Biochemist: The target is a resolvase HTH domain-containing protein from Nocardia, possibly just one domain of it: MVNAYRGGTSTNQLCERYGLSKGGLLKILQEHGVQMRNQPMTEEEIDRAERLYGEGQSLNAVARTVGKAKGSVWKALRERGIDMR

The starting binder is a nanobody, numbered sequentially along its chain: QVQLVETGGGLVQAGGSLRLSCAASGNIRRFYERGWYRQAPGKQRELVAAIRAYGKIKYADSVQGRFTISRDNAKNAVYLQMNSLTPEDTAVYFCNAVQLRAGGGFTYTNYWGQGTQVTVSS

Predicted structure:
Amino acid sequence: MVNAYRGGTSTNQLCERYGLSKGGLLKILQEHGVQMRNQPMTEEEIDRAERLYGEGQSLNAVARTVGKAKGSVWKALRERGIDMR
Amino acid sequence: QVQLVETGGGLVQAGGSLRLSCAASGNIRRFYERGWYRQAPGKQRELVAAIRAYGKIKYADSVQGRFTISRDNAKNAVYLQMNSLTPEDTAVYFCNAVQLRAGGGFTYTNYWGQGTQVTVSS
């Protein structure tokens, strides 16, 4: 199961294959130290995004640099109290 | 327009406490940072305490452990609890709010209250 996830098998496919709920699968993966692919931004990632965006980089460029979706970066900066429009 | 109004200043004996309040009104719901500054006679205005939108707090070294900043987002208000006051805390205290707008970098707008006098007698 862990090896299949690391190899790119989706959580939906793993749940179906092993008869698990999504919550049960995620708990097992976390117990084995597996980094989830769709994790929220860390404080350090948000700090970096804030610096880069404040320096004038586009939101697209910032998103590529920190390795997150543009929408996730936008939301994280908005939650920091920045008026993002 | 954003308006900041301070209340709670006054005269207090050394060792005493005061609580300052700052209400914000206007068309801005989200501030990047809220804070308190003070200016004593013959001195520069200095930061006392600040709180970021996501909750990070900083204090001037001279007030650490004696002063506590807090906020009530529903009332759009920020508070400064001042304990163990000394005559060196005598100053005009100003409420501050920072709006940070994004668009090809950041644009800062600072909003200030009128100030409230705090006088600590020995």
């Amino acid at each position: 199961m862990v090896n299949a996830y690391r190899g790119g098998t989706s959580t939906n496919q793993l749940c179906e294959r092993y008869g698990l709920s999504k919550g049960g699968l995620l708990k097992i993966l976390q117990e084995h130290g597996v980094q989830m692919r769709n994790q929220p931004m860390t404080e350090e990632e948000i700090d970096r995004a804030e610096r880069l965006y404040g320096e004038g980089q586009s939101l697209n460029a910032v998103a590529r640099t920190v390795g997150k979706a543009k929408g996730s970066v936008w939301k994280a900066l908005r939650e920091r109290g920045i008026d993002m429009r | 327009q954003v308006q900041l109004v301070e209340t709670g200043g006054g005269l207090v004996q050394a060792g005493g406490s005061l609580r300052l309040s700052c209400a914000a009104s206007g068309n801005i719901r989200r501030f990047y940072e809220r804070g308190w500054y003070r200016q004593a006679p013959g001195k520069q205005r200095e930061l006392v305490a600040a709180i970021r939108a996501y909750g990070k707090i900083k204090y001037a070294d001279s007030v650490q452990g004696r002063f506590t900043i807090s906020r009530d987002n529903a009332k759009n208000a920020v508070y400064l609890q001042m304990n163990s006051l000394t005559p060196e805390d005598t100053a005009v205290y100003f409420c501050n709010a920072v709006q940070l707008r994004a668009g090809g970098g950041f644009t800062y707008t600072n909003y200030w209250g009128q100030g409230t006098q705090v006088t600590v007698s020995s």

Where do they meet?

Structural biologist: The site includes the target's helical residues Glu50, Tyr53, Gly54 and Arg78 to Arg80, and its loop from Gly81 to Arg85. The binder's CDR1 lies by Glu50 and Gly81, CDR2 faces Arg80, and CDR3 pairs with the backbone of Asp83 while covering Tyr53 and Ile82. All structures and outcomes here are computed, not measured.

Biochemist: Does Ala53 to Glu, in the binder's CDR2, make a better or a worse binder?

Structural biologist: A worse one, by prediction. The alanine only grazes the target's Glu79, Arg80 and Gly81, and the mutant has no reliable pose. A larger, negative side chain may sit badly so near Glu79.

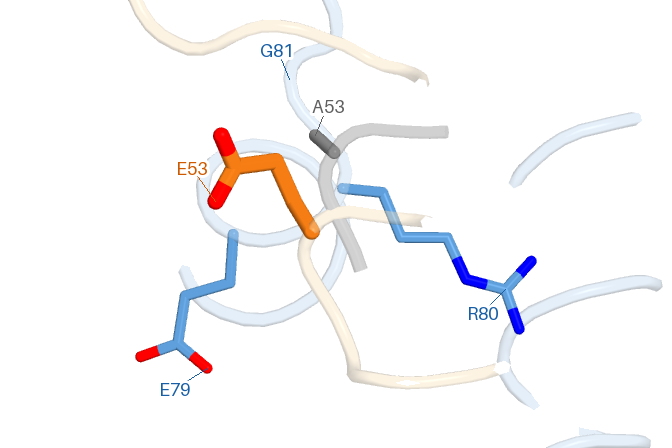
Ala53 to Glu beside the target's Glu79, Arg80 and Gly81, with the old side chain gray, the new one orange and target residues blue. Here and below, any dashes link polar atoms that lie close in one sampled model; the discussion ignores those that don't recur across predictions.

Biochemist: Does Tyr32 to Gln in CDR1, together with Gly103 to Arg in CDR3, sacrifice binding strength?

Structural biologist: Yes, predicted strength falls. Tyr32 hydrogen-bonds to the target's Glu50 and rests against Glu50 and Ile82, whereas Gly103 makes no consistent contact. The mutant cannot be placed confidently. Losing the tyrosine's contacts is a plausible cause, but either replacement could be responsible.

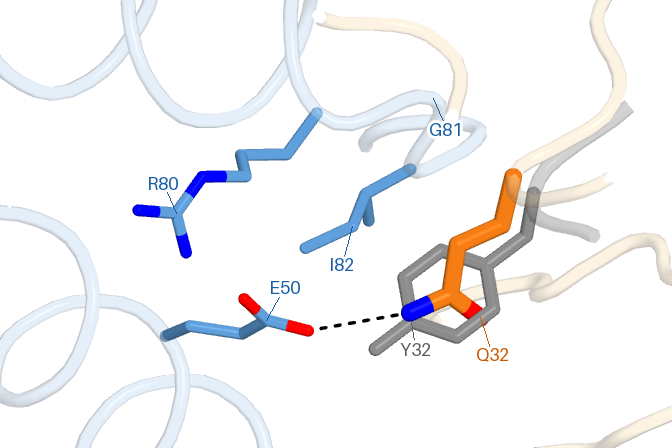
Tyr32 to Gln, with the target's Glu50, Arg80, Gly81 and Ile82.

Biochemist: Tell me whether the Phe31 to Glu mutant gains or loses affinity.

Structural biologist: It is predicted to lose affinity. This CDR1 phenylalanine only brushes the target's Gly81, and with glutamate there is no dependable pose. So faint a contact doesn't explain the loss.

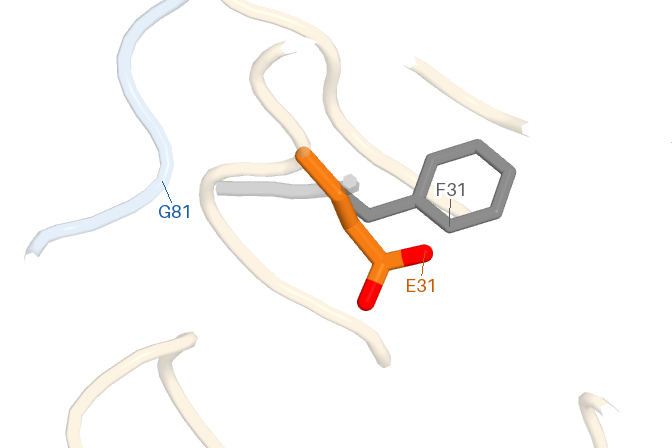
Phe31 to Glu, laid onto the baseline's pose, near the target's Gly81.

Biochemist: Does Phe106 to Ser in CDR3 hurt binding?

Structural biologist: Yes, it hurts modelled binding. The ring lies across the target's Glu50, Tyr53, Gly54 and Ile82, and the mutant finds no convincing position. Serine is probably too small and polar to cover that patch, where glycine's lack of a side chain leaves room for a ring.

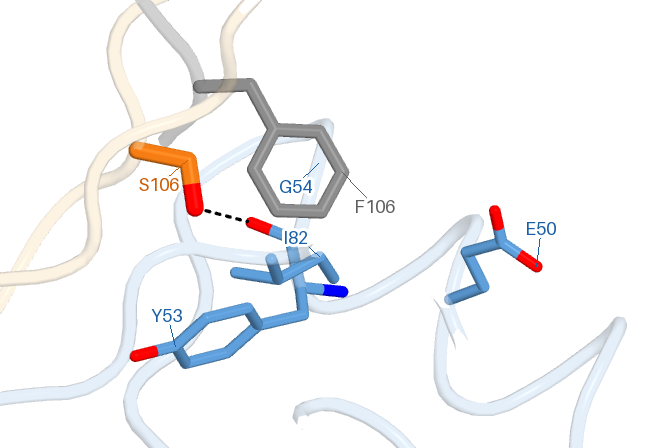
Phe106 to Ser, with the target's Glu50, Tyr53, Gly54 and Ile82.

Biochemist: Would the binder's Tyr54 to Thr, with Leu100 to Trp, give a stronger or a weaker candidate?

Structural biologist: Weaker, the predictions suggest. Tyr54 in CDR2 leans on the target's Arg80. Leu100 in CDR3 sits against Ile82 and makes a main-chain hydrogen bond with Asp83. The mutant's placement is uncertain. Threonine may be too short or tryptophan too bulky; the pair doesn't tell us which.

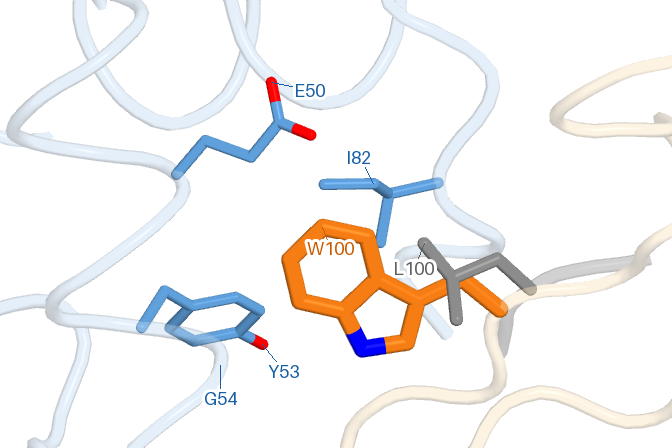
Leu100 to Trp, with the target's Glu50, Tyr53, Gly54 and Ile82.

Biochemist: Tell me if the binder's Tyr54 to Glu compromises binding.

Structural biologist: It doesn't; it strengthens predicted binding. Like tyrosine, glutamate lies against the target's Arg80, but it also forms a salt bridge with it. Matching that positive charge probably accounts for the gain. This mutant becomes the baseline.

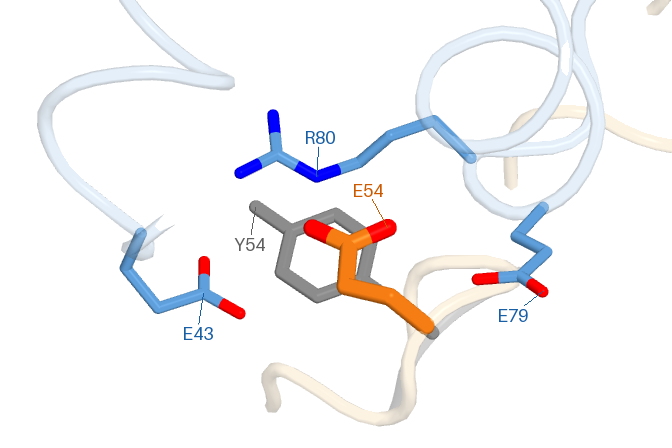
Tyr54 to Glu, with the target's Glu43, Glu79 and Arg80.

Biochemist: Is the binder better or worse with Tyr32 to Phe and Gly105 to Ala?

Structural biologist: Worse, as computed. Phenylalanine lacks the hydroxyl that Tyr32 offers the target's Glu50, while Gly105 in CDR3 merely skims the target's Tyr53, Gly54 and Gly56. No trustworthy pose emerges. I suspect the missing hydrogen bond, though the alanine could contribute.

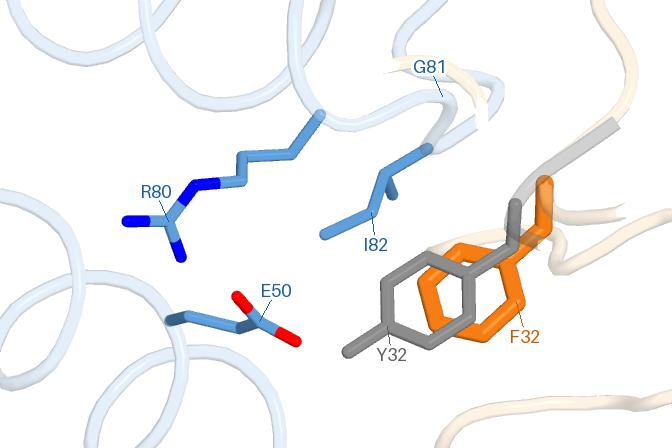
Tyr32 to Phe, with the target's Glu50, Arg80, Gly81 and Ile82.

Biochemist: Does Glu54 to Lys, combined with Leu100 to Asn, cost binding strength?

Structural biologist: Yes, and the predicted loss is large, with no reliable pose left. Lysine puts a positive charge where Glu54 pairs with the target's Arg80, and asparagine puts a polar group where leucine meets the greasy Ile82. Both look unfavorable, but their effects can't be separated.

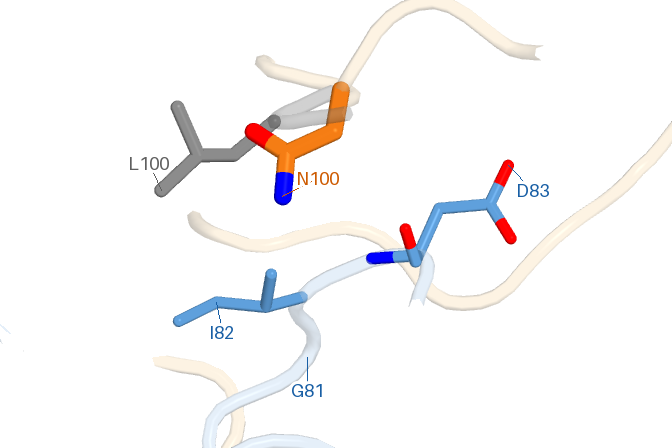
Leu100 to Asn, laid onto the baseline's pose, with the target's Gly81, Ile82 and Asp83.

Biochemist: Does the Tyr32 to Arg mutant gain or lose affinity?

Structural biologist: It gains predicted affinity. In place of tyrosine's hydrogen bond and packing, arginine makes a salt bridge with the target's Glu50 and a hydrogen bond to the backbone of Arg80. Elsewhere, the binder's Arg52 loses its salt bridge to Glu50, and Glu54 loses its bridge to Arg80. Linking those parts of the site through one long side chain apparently outweighs the losses. Arg32 joins the baseline.

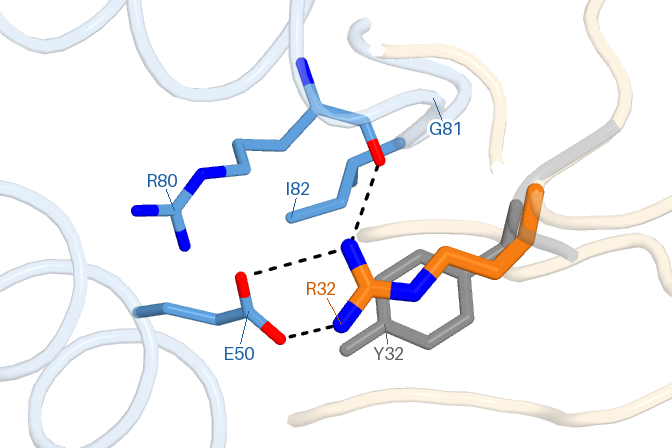
Tyr32 to Arg, with the target's Glu50, Arg80, Gly81 and Ile82.

Biochemist: Does Glu54 to Asn harm binding, then?

Structural biologist: Yes, in the prediction it does. Even without its salt bridge, Glu54 lies against the target's Arg80, whereas asparagine hardly reaches Glu79 or Arg80. The binder's Ala102 also loses contact with the target's Met84. Glutamate's length and charge may both still matter, and it stays.

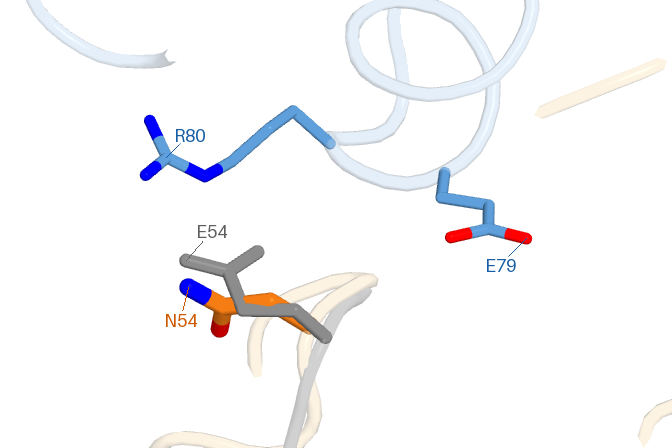
Glu54 to Asn, with the target's Glu79 and Arg80.

Biochemist: Would Gln99 to Arg plus Phe106 to Tyr, both in CDR3, make a stronger or a weaker candidate?

Structural biologist: Stronger, by prediction. Gln99 scarcely touches the target's Asp83, but arginine forms a salt bridge with it. Tyr106 keeps the ring's contacts with the target's Glu50, Tyr53, Gly54 and Ile82, and adds a hydrogen bond to Glu50's backbone. The binder's Arg29 comes away from Asp83, and Ala102 from Met84. Either new bond could explain the gain, and both replacements carry forward.

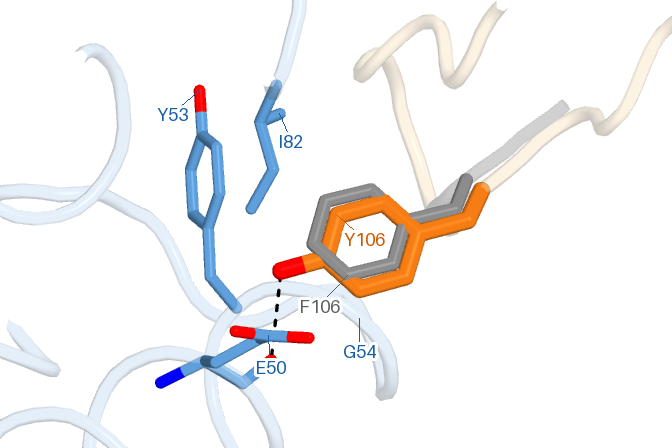
Phe106 to Tyr, with the target's Glu50, Tyr53, Gly54 and Ile82.

Biochemist: Tell me if Arg32 to Lys compromises binding.

Structural biologist: Yes, modelled binding is compromised. Yet lysine keeps the salt bridge with the target's Glu50, the hydrogen bond to Arg80's backbone, and the main-chain bond with Gly81 that Arg32 shows in this baseline. The contacts don't explain the difference. Perhaps arginine's broad, flat tip serves both side-chain partners with better geometry.

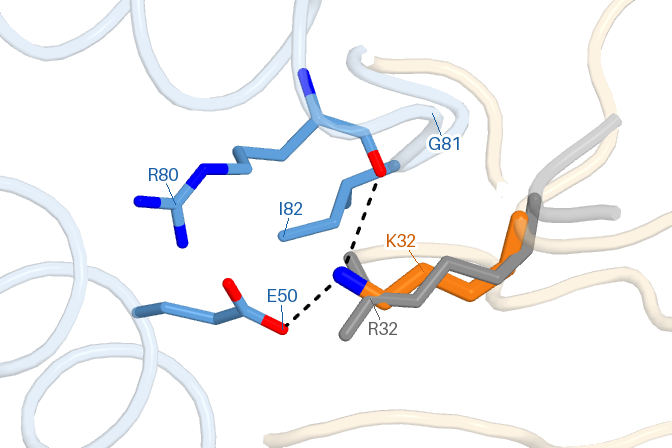
Arg32 to Lys, with the target's Glu50, Arg80, Gly81 and Ile82.

Biochemist: Does Phe31 to Ala give a better or a worse binder?

Structural biologist: Neither; it is predicted to stay comparable. Both residues only graze the target's Gly81, although the binder's Arg32 loses its main-chain bond there. The ring seems dispensable, so the earlier loss with glutamate may reflect what was added more than what was removed. The baseline keeps Phe31.

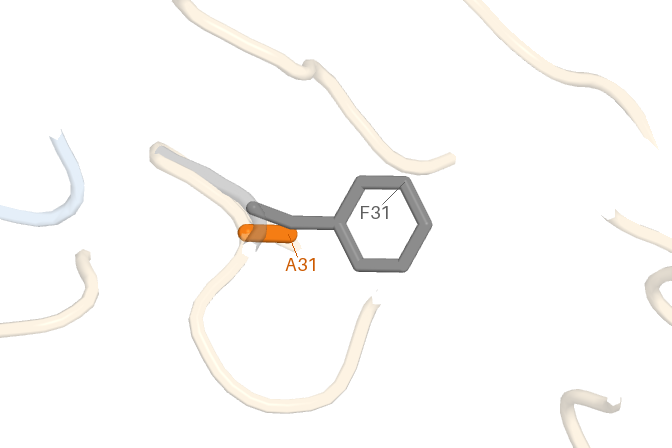
Phe31 to Ala, with no target residue close enough to be drawn.

Biochemist: Does Leu100 to Met sacrifice binding strength?

Structural biologist: No, computed strength improves. Methionine keeps leucine's contact with the target's Ile82 and the main-chain bond with Asp83, so no new interaction accounts for it. A flexible, unbranched hydrophobic chain may simply fit more snugly. Met100 enters the baseline.

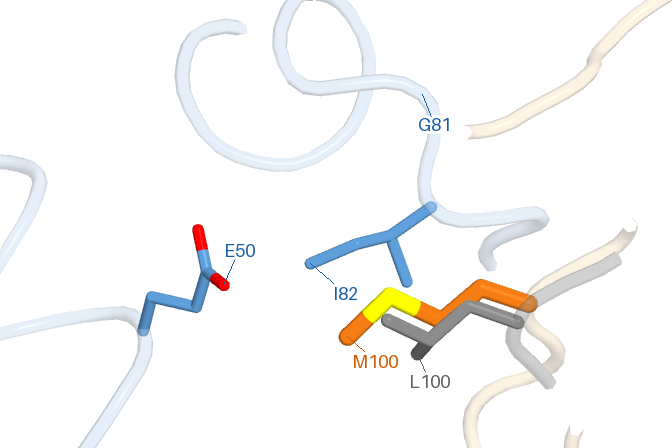
Leu100 to Met, with the target's Glu50, Gly81 and Ile82.

Biochemist: Tell me whether Gly105 to Arg gains or loses affinity.

Structural biologist: Neither; predicted affinity is about the same. Glycine brushes the target's Tyr53 and Gly54, and arginine brushes only Gly54. The long side chain presumably finds solvent and no partner, and the baseline stands.

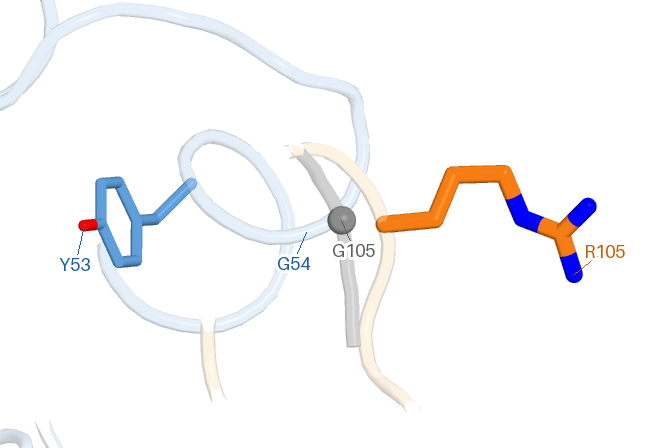
Gly105 to Arg, with the target's Tyr53 and Gly54.

Biochemist: Does Gly105 to Ser hurt binding?

Structural biologist: No, modelled binding is essentially unchanged. Serine also just skims the target's Gly54. The binder's Gly104 picks up a main-chain hydrogen bond with the target's Gly56, without evident benefit, so Gly105 stays. This tolerance hints that Phe32, more than Ala105, was the trouble in that earlier pair.

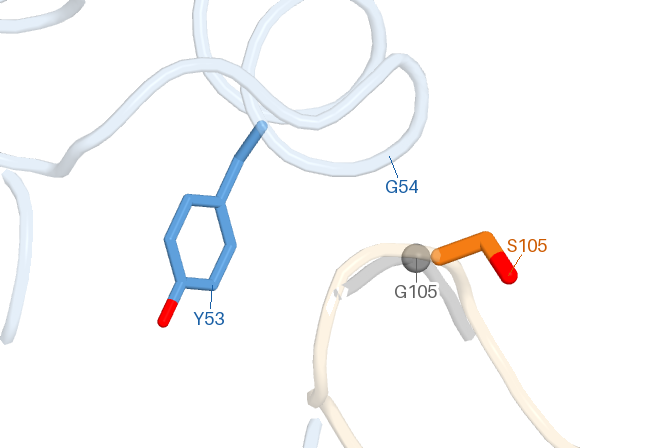
Gly105 to Ser, with the target's Tyr53 and Gly54.

Biochemist: Would Arg32 to Asn with Met100 to Ser be a stronger or a weaker candidate?

Structural biologist: Far weaker, by prediction, and it can't be positioned with confidence. Asparagine lacks the charge and reach that let Arg32 link the target's Glu50 and Arg80, and serine offers little to cover Ile82 as methionine does. Either loss, or both, could be decisive.

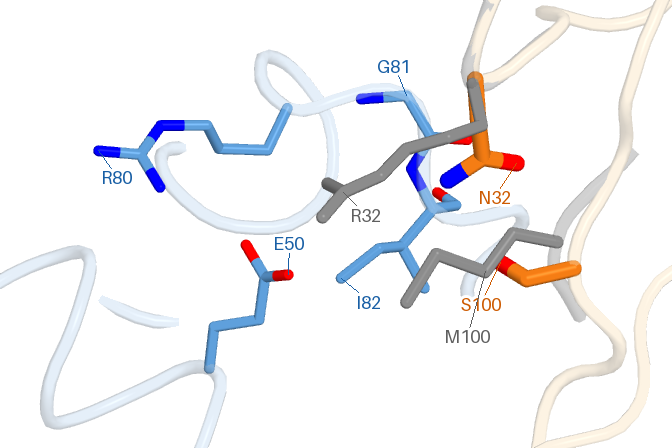
Arg32 to Asn and Met100 to Ser, laid onto the baseline's pose, with the target's Glu50, Arg80, Gly81 and Ile82.

Biochemist: Which design comes out best overall?

Structural biologist: The one carrying Tyr32 to Arg, Tyr54 to Glu, Gln99 to Arg, Leu100 to Met and Phe106 to Tyr: QVQLVETGGGLVQAGGSLRLSCAASGNIRRFRERGWYRQAPGKQRELVAAIRAEGKIKYADSVQGRFTISRDNAKNAVYLQMNSLTPEDTAVYFCNAVRMRAGGGYTYTNYWGQGTQVTVSS

It is predicted to bind far better than the starting nanobody, though its modelled interface is only moderately confident.

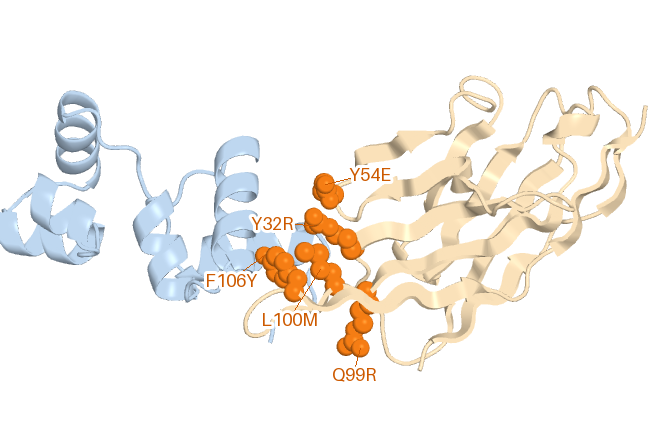
The whole final complex, with the target pale blue, the binder pale orange and side chains that differ from the start as orange spheres.

Biochemist: So what does this target want from a binder?

Structural biologist: The predictions favor complementary charges around a covered hydrophobic patch. At binder position 32, they favor arginine, reaching both the target's Glu50 and the backbone of Arg80; even lysine does less well. At binder position 54, they favor glutamate against Arg80, although its salt bridge doesn't persist.

In CDR3, they favor methionine at 100 against the target's Ile82, and an aromatic ring at 106 over Glu50, Tyr53, Gly54 and Ile82. Tyr106 and Arg99, which pairs with the target's Asp83, are supported only as a combination. The main-chain bonds from binder positions 100 and 102 to Asp83 are present at both start and finish, and look worth preserving.

They disfavor glutamate at binder positions 31 and 53, asparagine at 54 and serine at 106. Neutral substitutes for tyrosine or arginine at 32, threonine or lysine at 54, and bulky or small polar residues at 100 also fare poorly, though only in paired replacements. Position 105 accepts arginine or serine without predicted gain, so the side chains that count most seem to be those meeting the target's Glu50, Arg80 and Ile82.